Mutating a nanobody against an HTH arsR-type domain-containing protein

The target was an HTH arsR-type domain-containing protein, modeled with this sequence: MKNFDYHQLNDIIHSRIRLAIISVLVAVDEAEFNFLKEKVKTTDGNLSVHLRKLDEAEYIDVKKEFIGRKPVSTYRLTKKGRKAFEVYVENLEKLIKGK

The starting nanobody, numbered sequentially along its chain, was: EVQLLESGGGEVQPGGSLRLSCAASGFIFRLYRMSWYRQAPGKQREWVSTIRANGNTFYAESVKGRFTISRDNAKNTLYLQMSSLRAEDTAVYYCARYTGDGPVDLPDLENYVWGQGTLVTVKP

Predicted starting complex, target first:
């Protein structure tokens, strides 16, 4: 019987909110702050905290620009973040399938 | 190791149809945006179509209504159904996986992993 060590699950990714953020970005490639807030169904403050944690881990990038005179922040997964998520999925599948 | 292996190319008459396939391995296919590009002799590689992980599809204006991109995540395979083929569709067709960490930009060729290509020839 293979034993799975839960410490192998990436702590940055293993979070309800951060997993939801990453899943949205995988699905749509990039998203604005309000789109993420709507899809994740959370508050501005909570979303900001978790986006910062992902940014500090270098798992996402932010592009800040103006559309007209409005500042707009657009988020996307980095190569590092996408790979880390893929590894997380592999590890979770091992846990579920008993491998 | 990431591998993309195209097949299904060949010679066809104008107005004909072909279905290209791209077998993917070495990564979790369903998590990635996938694209088709093509390159005619002496020309730059140009975008044809993209399918996102969520299944949303996008097409170059020159192929809209004639080409259909699809994916089978259970078989790790990307498809391009080409119909109403024209002489200008003659090219080597490439399967591509996006791996970039900057802005999502369809012409950003450096942020793709490429297959070897499959030749489509539409006879004059």
């Amino acid at each position: 019987m293979k034993n799975f060590d839960y410490h192998q699950l990436n702590d940055i990714i293993h979070s309800r909110i951060r997993l939801a953020i990453i899943s949205v970005l995988v699905a749509v490639d990039e998203a604005e702050f309000n789109f993420l807030k709507e899809k994740v169904k959370t508050t501005d403050g909570n979303l900001s905290v978790h986006l910062r944690k992902l940014d500090e881990a270098e798992y996402i990038d932010v592009k800040k620009e103006f559309i007209g005179r409005k500042p707009v922040s657009t988020y996307r997964l980095t190569k590092k973040g996408r790979k880390a998520f893929e590894v997380y999925v592999e590890n979770l599948e091992k846990l579920i399938k008993g491998k | 190791e990431v591998q993309l292996l195209e097949s299904g190319g060949g010679e066809v008459q104008p107005g004909g149809s072909l279905r290209l396939s791209c077998a993917a391995s070495g990564f979790i296919f369903r998590l990635y945006r996938m694209s088709w590009y093509r390159q005619a002799p002496g020309k730059q590689r140009e975008w044809v179509s993209t399918i996102r992980a969520n299944g949303n599809t996008f097409y170059a204006e020159s192929v809209k209504g004639r080409f259909t991109i699809s994916r089978d995540n259970a078989k790790n395979t990307l498809y391009l159904q080409m119909s109403s083929l024209r002489a200008e569709d003659t090219a080597v067709y490439y399967c591509a996986r996006y791996t970039g960490d900057g802005p999502v930009d369809l012409p950003d060729l450096e942020n793709y992993v490429w297959g070897q290509g499959t030749l489509v020839t539409v006879k004059p």

Every structure here was modeled, and every verdict on binding is a prediction drawn from those models, not a measurement.

The first design, R30A+Y32G, ranked far worse than the starting nanobody, which served as the baseline. In the nanobody's CDR1 loop, Arg30 had formed a salt bridge with target Glu93, while Tyr32 had rested against target Arg82 and Glu86 and hydrogen-bonded to the latter. Alanine and glycine offer neither the charge nor the ring and hydroxyl for those interactions. The variant could not be placed reliably on the target, and the cost could not be assigned to either mutation alone.

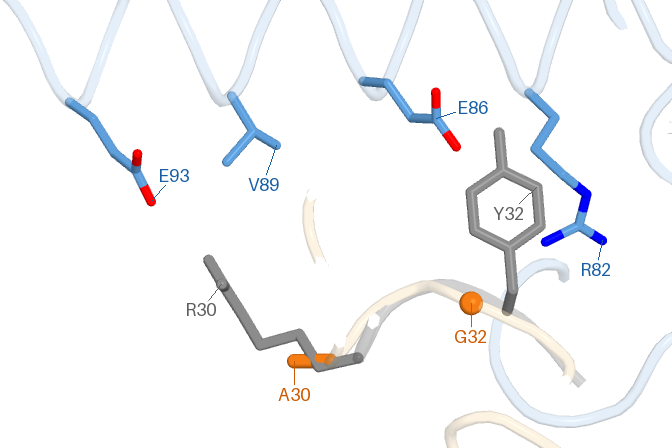
R30A+Y32G with target Arg82, Glu86, Val89 and Glu93, showing old side chains in gray, new ones in orange and target residues in blue. These views use one predicted model apiece and draw its polar contacts as dashes; some don't hold up in repeat predictions, and the text doesn't count them.

I28D was predicted to bind much more weakly. Ile28 in CDR1 had packed against Glu86, Val89 and Glu90 on a target helix, with its backbone hydrogen-bonded to Glu86. No dependable pose emerged for the mutant, but aspartate probably gave up nonpolar packing while bringing a negative charge close to two glutamates.

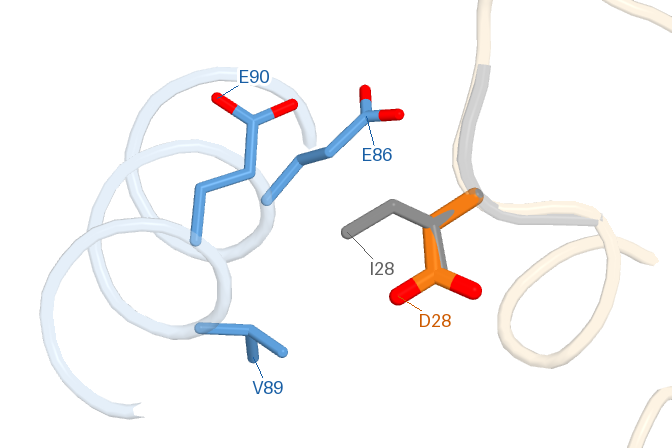
I28D overlaid on the baseline pose, with target Glu86, Val89 and Glu90.

R52K+T99R ranked far worse than the baseline. Arg52 in CDR2 had lain against target Val28 and Asp29, forming a salt bridge with Asp29, and Thr99 in CDR3 had just grazed target Lys79. Lysine keeps the charge of arginine but lacks its flat, branched tip, and an arginine at 99 may have been repelled by Lys79. With both changed together and the binding mode uncertain, either could have been responsible.

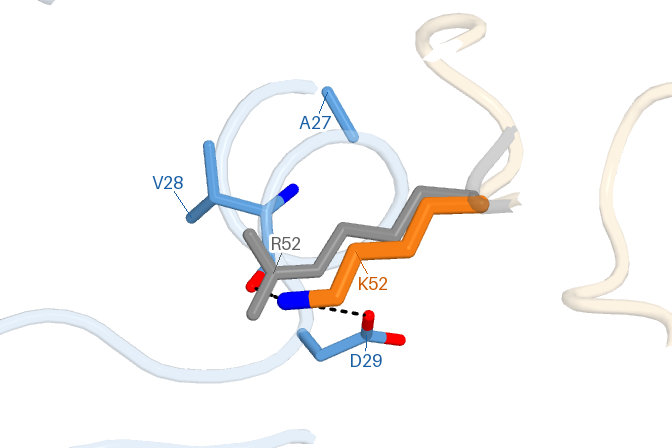
R52K with target Ala27, Val28 and Asp29.

F27L was predicted to be very harmful. Phe27 in CDR1 had made only glancing contact with target Glu86, and the leucine variant had no reliable pose, so the contacts did not explain the loss. The aromatic ring may have supported the shape of the loop.

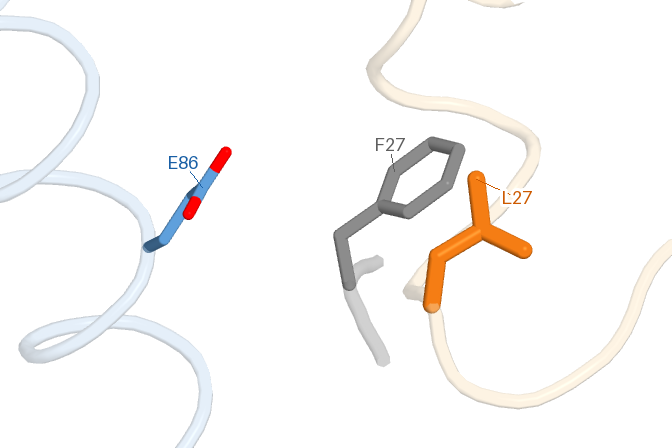
F27L with target Glu86.

The pair I28N+Y32S was predicted to bind far worse. It put small polar side chains where the nanobody's Ile28 had covered target Glu86, Val89 and Glu90 and its Tyr32 had met target Arg82 and Glu86. Serine retains a hydroxyl but probably could not reach as far as tyrosine did. Lost packing was a plausible cause, although the complex was poorly defined and the two effects could not be separated.

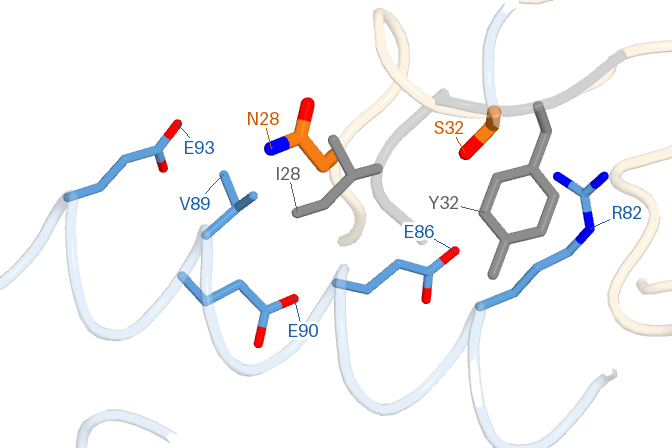
I28N+Y32S with target Arg82, Glu86, Val89, Glu90 and Glu93.

I28A ranked far worse, and its placement on the target was uncertain. Alanine adds no charge and can still make backbone hydrogen bonds, so the result suggested that the nonpolar bulk of the nanobody's Ile28 mattered in itself against target Glu86, Val89 and Glu90.

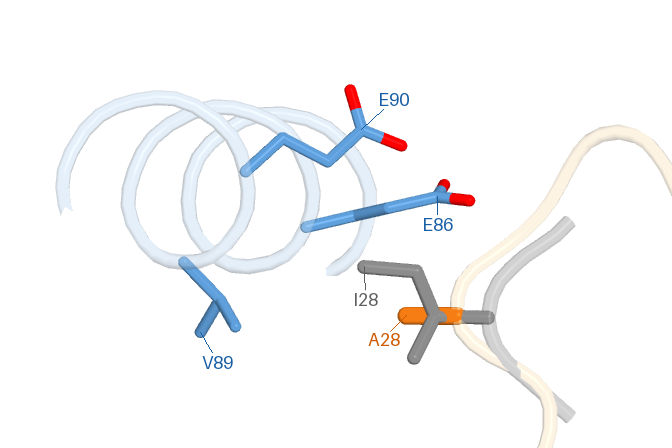
I28A with target Glu86, Val89 and Glu90.

With G100R, the nanobody was predicted to bind much more weakly. Gly100 in CDR3 had lightly brushed target Leu77, Thr78 and Lys79. The mutant gave no trustworthy pose, but a long, positive side chain may have found too little room there, or the loop may have needed the backbone freedom of glycine.

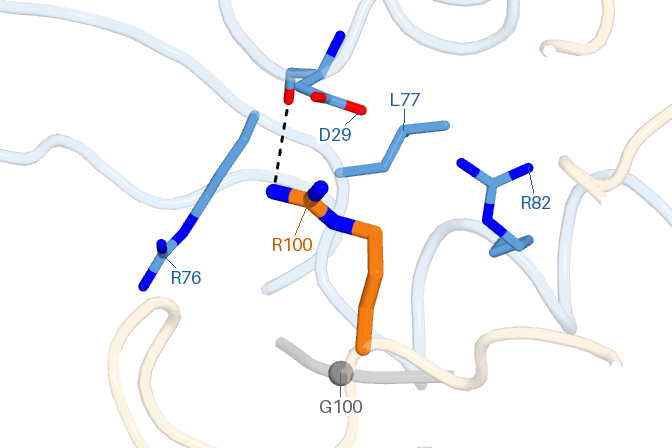
G100R with target Asp29, Arg76, Leu77 and Arg82.

F27H ranked worse than the baseline. Its pose was uncertain, and the marginal contact between the nanobody's Phe27 and target Glu86 again explained little. The loss was smaller than with leucine, perhaps because the flat ring of histidine partly substituted for phenylalanine within the nanobody.

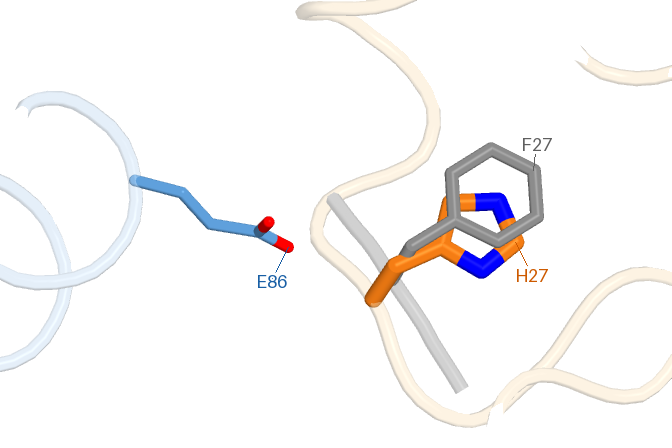
F27H with target Glu86.

N56D+V104I was predicted to bind better and became the new baseline. Position 56 in CDR2 had no persistent contact with the target as either asparagine or aspartate. In CDR3, Val104 had skimmed target Asp29, Glu30 and Arg76, whereas Ile104 skimmed only Asp29. These contacts did not account for the gain, and neither mutation could be credited separately.

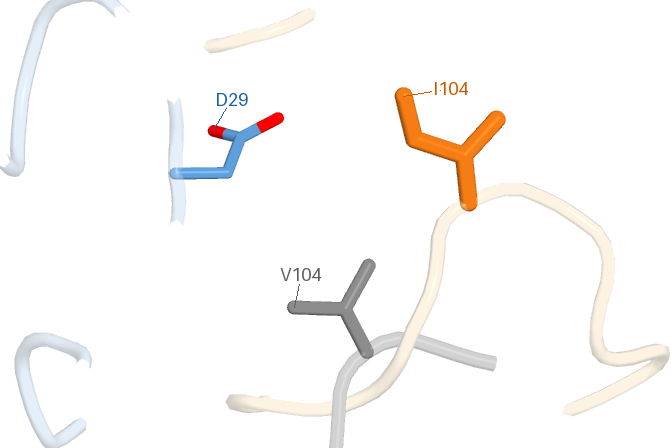
V104I with target Asp29, the earlier nanobody overlaid on the new pose.

L31Y+R33Y ranked far worse than this new baseline. In CDR1, Leu31 had packed against target Phe85 and Glu86 and made a backbone hydrogen bond to target Arg82, while Arg33 had formed a salt bridge with target Asp29. Tyrosine may have been too bulky at 31, and it could not supply the positive charge at 33. No reliable model of the complex was available to distinguish these possibilities.

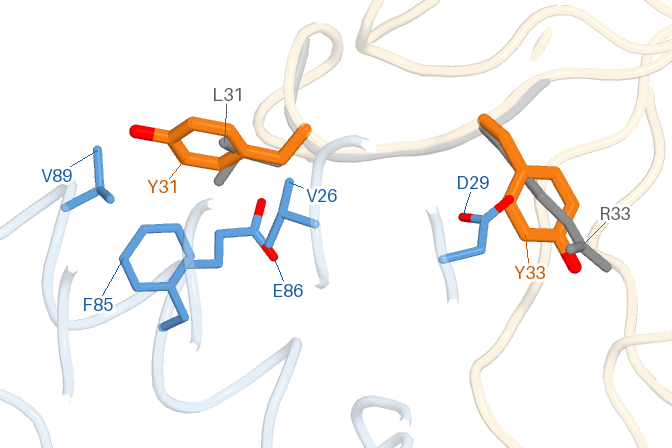
L31Y+R33Y overlaid on the baseline pose, with target Val26, Asp29, Phe85, Glu86 and Val89.

I28L was predicted to bind more weakly. The nanobody's Leu28 kept the backbone hydrogen bond to target Glu86 and the packing against Glu86, Val89 and Glu90, so no missing partner explained the drop. It was milder than with alanine or aspartate, suggesting that nonpolar bulk did much of the work and that the branching of isoleucine refined the fit.

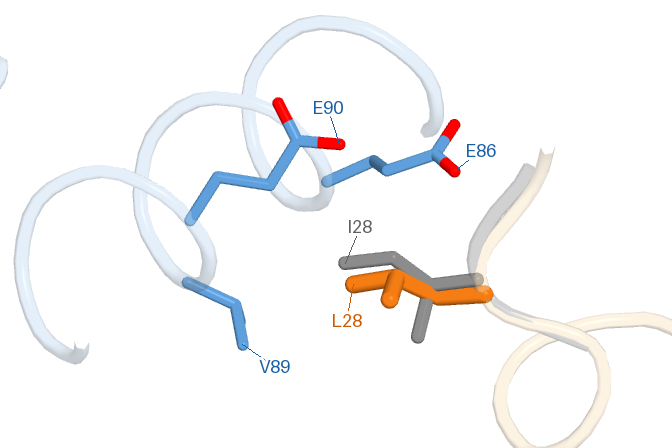
I28L with target Glu86, Val89 and Glu90.

T99D was predicted to be helpful and joined N56D+V104I in the baseline. Where the nanobody's Thr99 had scarcely reached target Lys79, Asp99 packed against it. A negative side chain near that lysine was probably favorable, although the model showed no salt bridge. The earlier loss with R52K+T99R fitted this reading without confirming it.

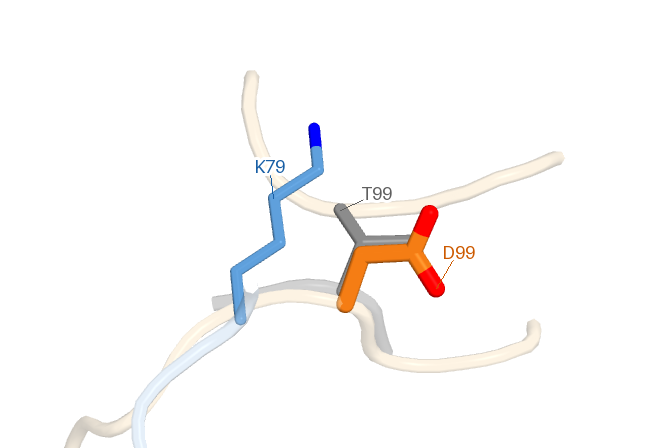
T99D with target Lys79.

L31R ranked far worse. In the baseline, the nanobody's Leu31 sat against target Val26, Phe85 and Glu86, with its backbone hydrogen-bonded to Arg82. The arginine variant could not be positioned with confidence. Even with a glutamate nearby, a long, charged side chain was probably a poor match for the nonpolar surface of Val26 and Phe85.

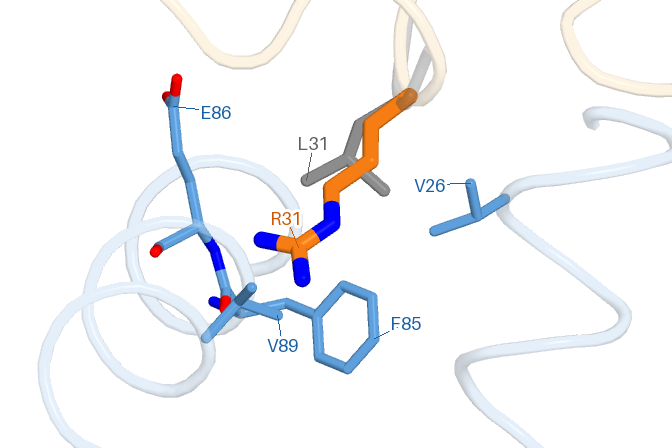
L31R overlaid on the baseline pose, with target Val26, Phe85, Glu86 and Val89.

N54G was predicted to bind more tightly and was carried forward. Asn54 in CDR2 had both packed against target Ala27 and shared a backbone-to-backbone hydrogen bond with it, and Gly54 kept only the bond. Meanwhile Asp101 in CDR3 gained packing against target Thr78 and a hydrogen bond to the backbone of target Lys79. Glycine may have eased the CDR2 turn and let the nanobody settle differently, benefiting another loop.

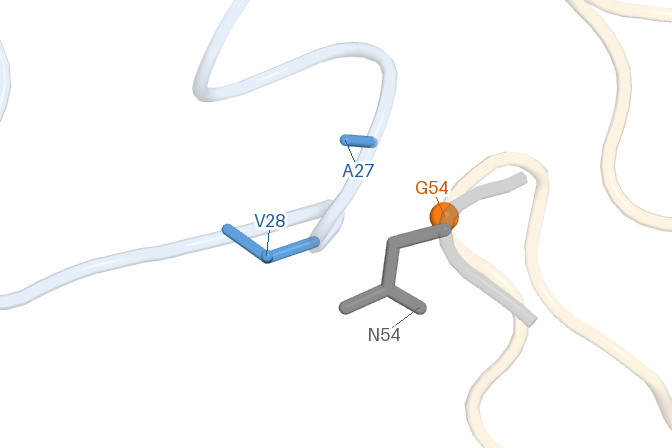
N54G with target Ala27 and Val28.

R52Y was predicted to bind far worse than the updated baseline. The nanobody's Tyr52 still lay against target Val28 and Asp29, but the salt bridge from Arg52 to Asp29 was gone. Packing alone apparently could not replace that charge pairing.

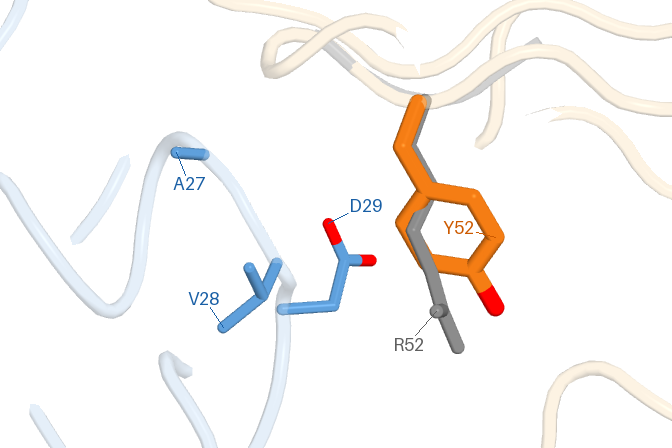
R52Y with target Ala27, Val28 and Asp29.

G100A ranked far worse. Like the nanobody's Gly100, Ala100 made only faint contact with target Lys79, so the contacts left the loss unexplained. Since both a methyl group and the earlier arginine were costly, CDR3 may have depended on a backbone shape or a close fit that suited glycine.

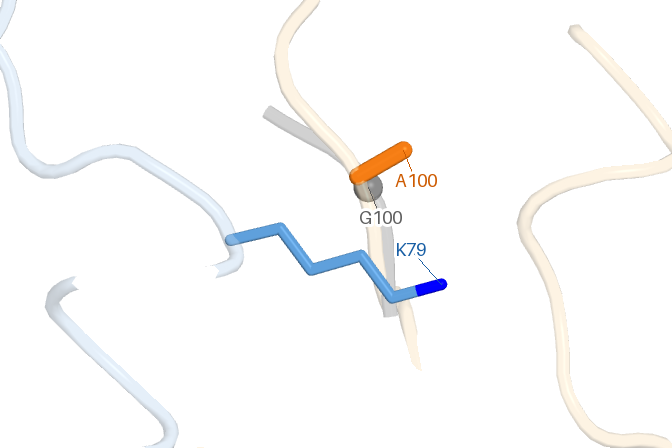
G100A with target Lys79.

L31W was predicted to be very harmful. It replaced the nanobody leucine that had nestled against target Val26, Phe85 and Glu86, and it yielded no dependable pose. Tryptophan is largely nonpolar but much bigger and more rigid, which suggested that size and shape mattered here as well as hydrophobicity.

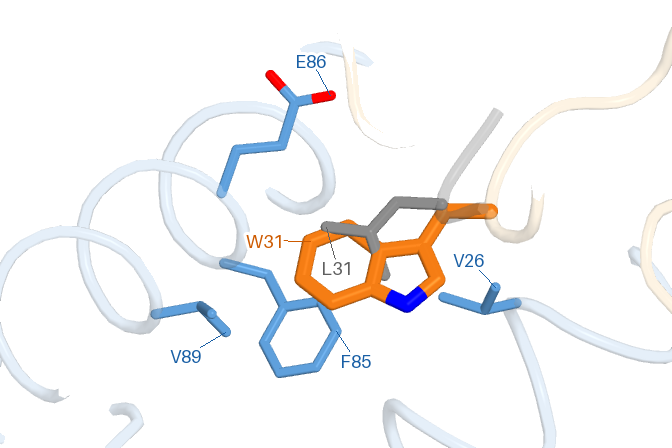
L31W with target Val26, Phe85, Glu86 and Val89.

The best design overall carried N54G+N56D+T99D+V104I. It ranked far better than the starting nanobody, and its interface was predicted with confidence.

Its sequence was: EVQLLESGGGEVQPGGSLRLSCAASGFIFRLYRMSWYRQAPGKQREWVSTIRAGGDTFYAESVKGRFTISRDNAKNTLYLQMSSLRAEDTAVYYCARYDGDGPIDLPDLENYVWGQGTLVTVKP

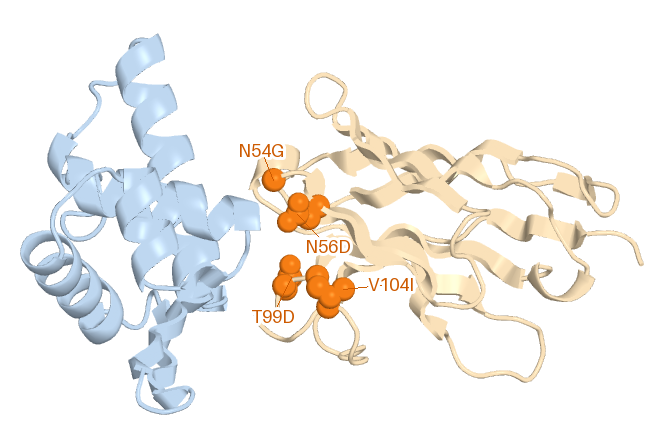
The whole final complex, with the target in pale blue, the nanobody in pale orange and the side chains that differ from the start as orange spheres.

The predictions favored a binder whose CDR1 fitted closely against the target's helices. That meant isoleucine at 28 against target Glu86, Val89 and Glu90, and leucine at 31 against target Val26, Phe85 and Glu86, each also making a backbone hydrogen bond. The nanobody's Tyr32 added packing against target Arg82 and Glu86 and a hydrogen bond to Glu86, though it was never changed alone. Phenylalanine was preferred at nanobody position 27, possibly to support the loop.

Around that packing, the predictions favored matching charges locally. The nanobody's Arg33 and Arg52 both paired with target Asp29, with the clearer evidence for Arg52, while aspartate at 99 suited target Lys79. The nanobody's Ala53 rested on target Val26, and its Asp101 engaged target Arg76, Thr78 and Lys79 despite lying near the like charge of target Asp61, but neither position was varied. Glycine was favored at nanobody positions 54 and 100, and N56D+V104I was supported only as a pair.

The changes to avoid, according to these predictions, were small or polar residues at nanobody position 28, where even leucine fell short, and bulky or positively charged residues at 31. They also argued against removing the aromatic side chains at 27 and 32, giving up the arginines facing target Asp29, or adding a side chain at 100.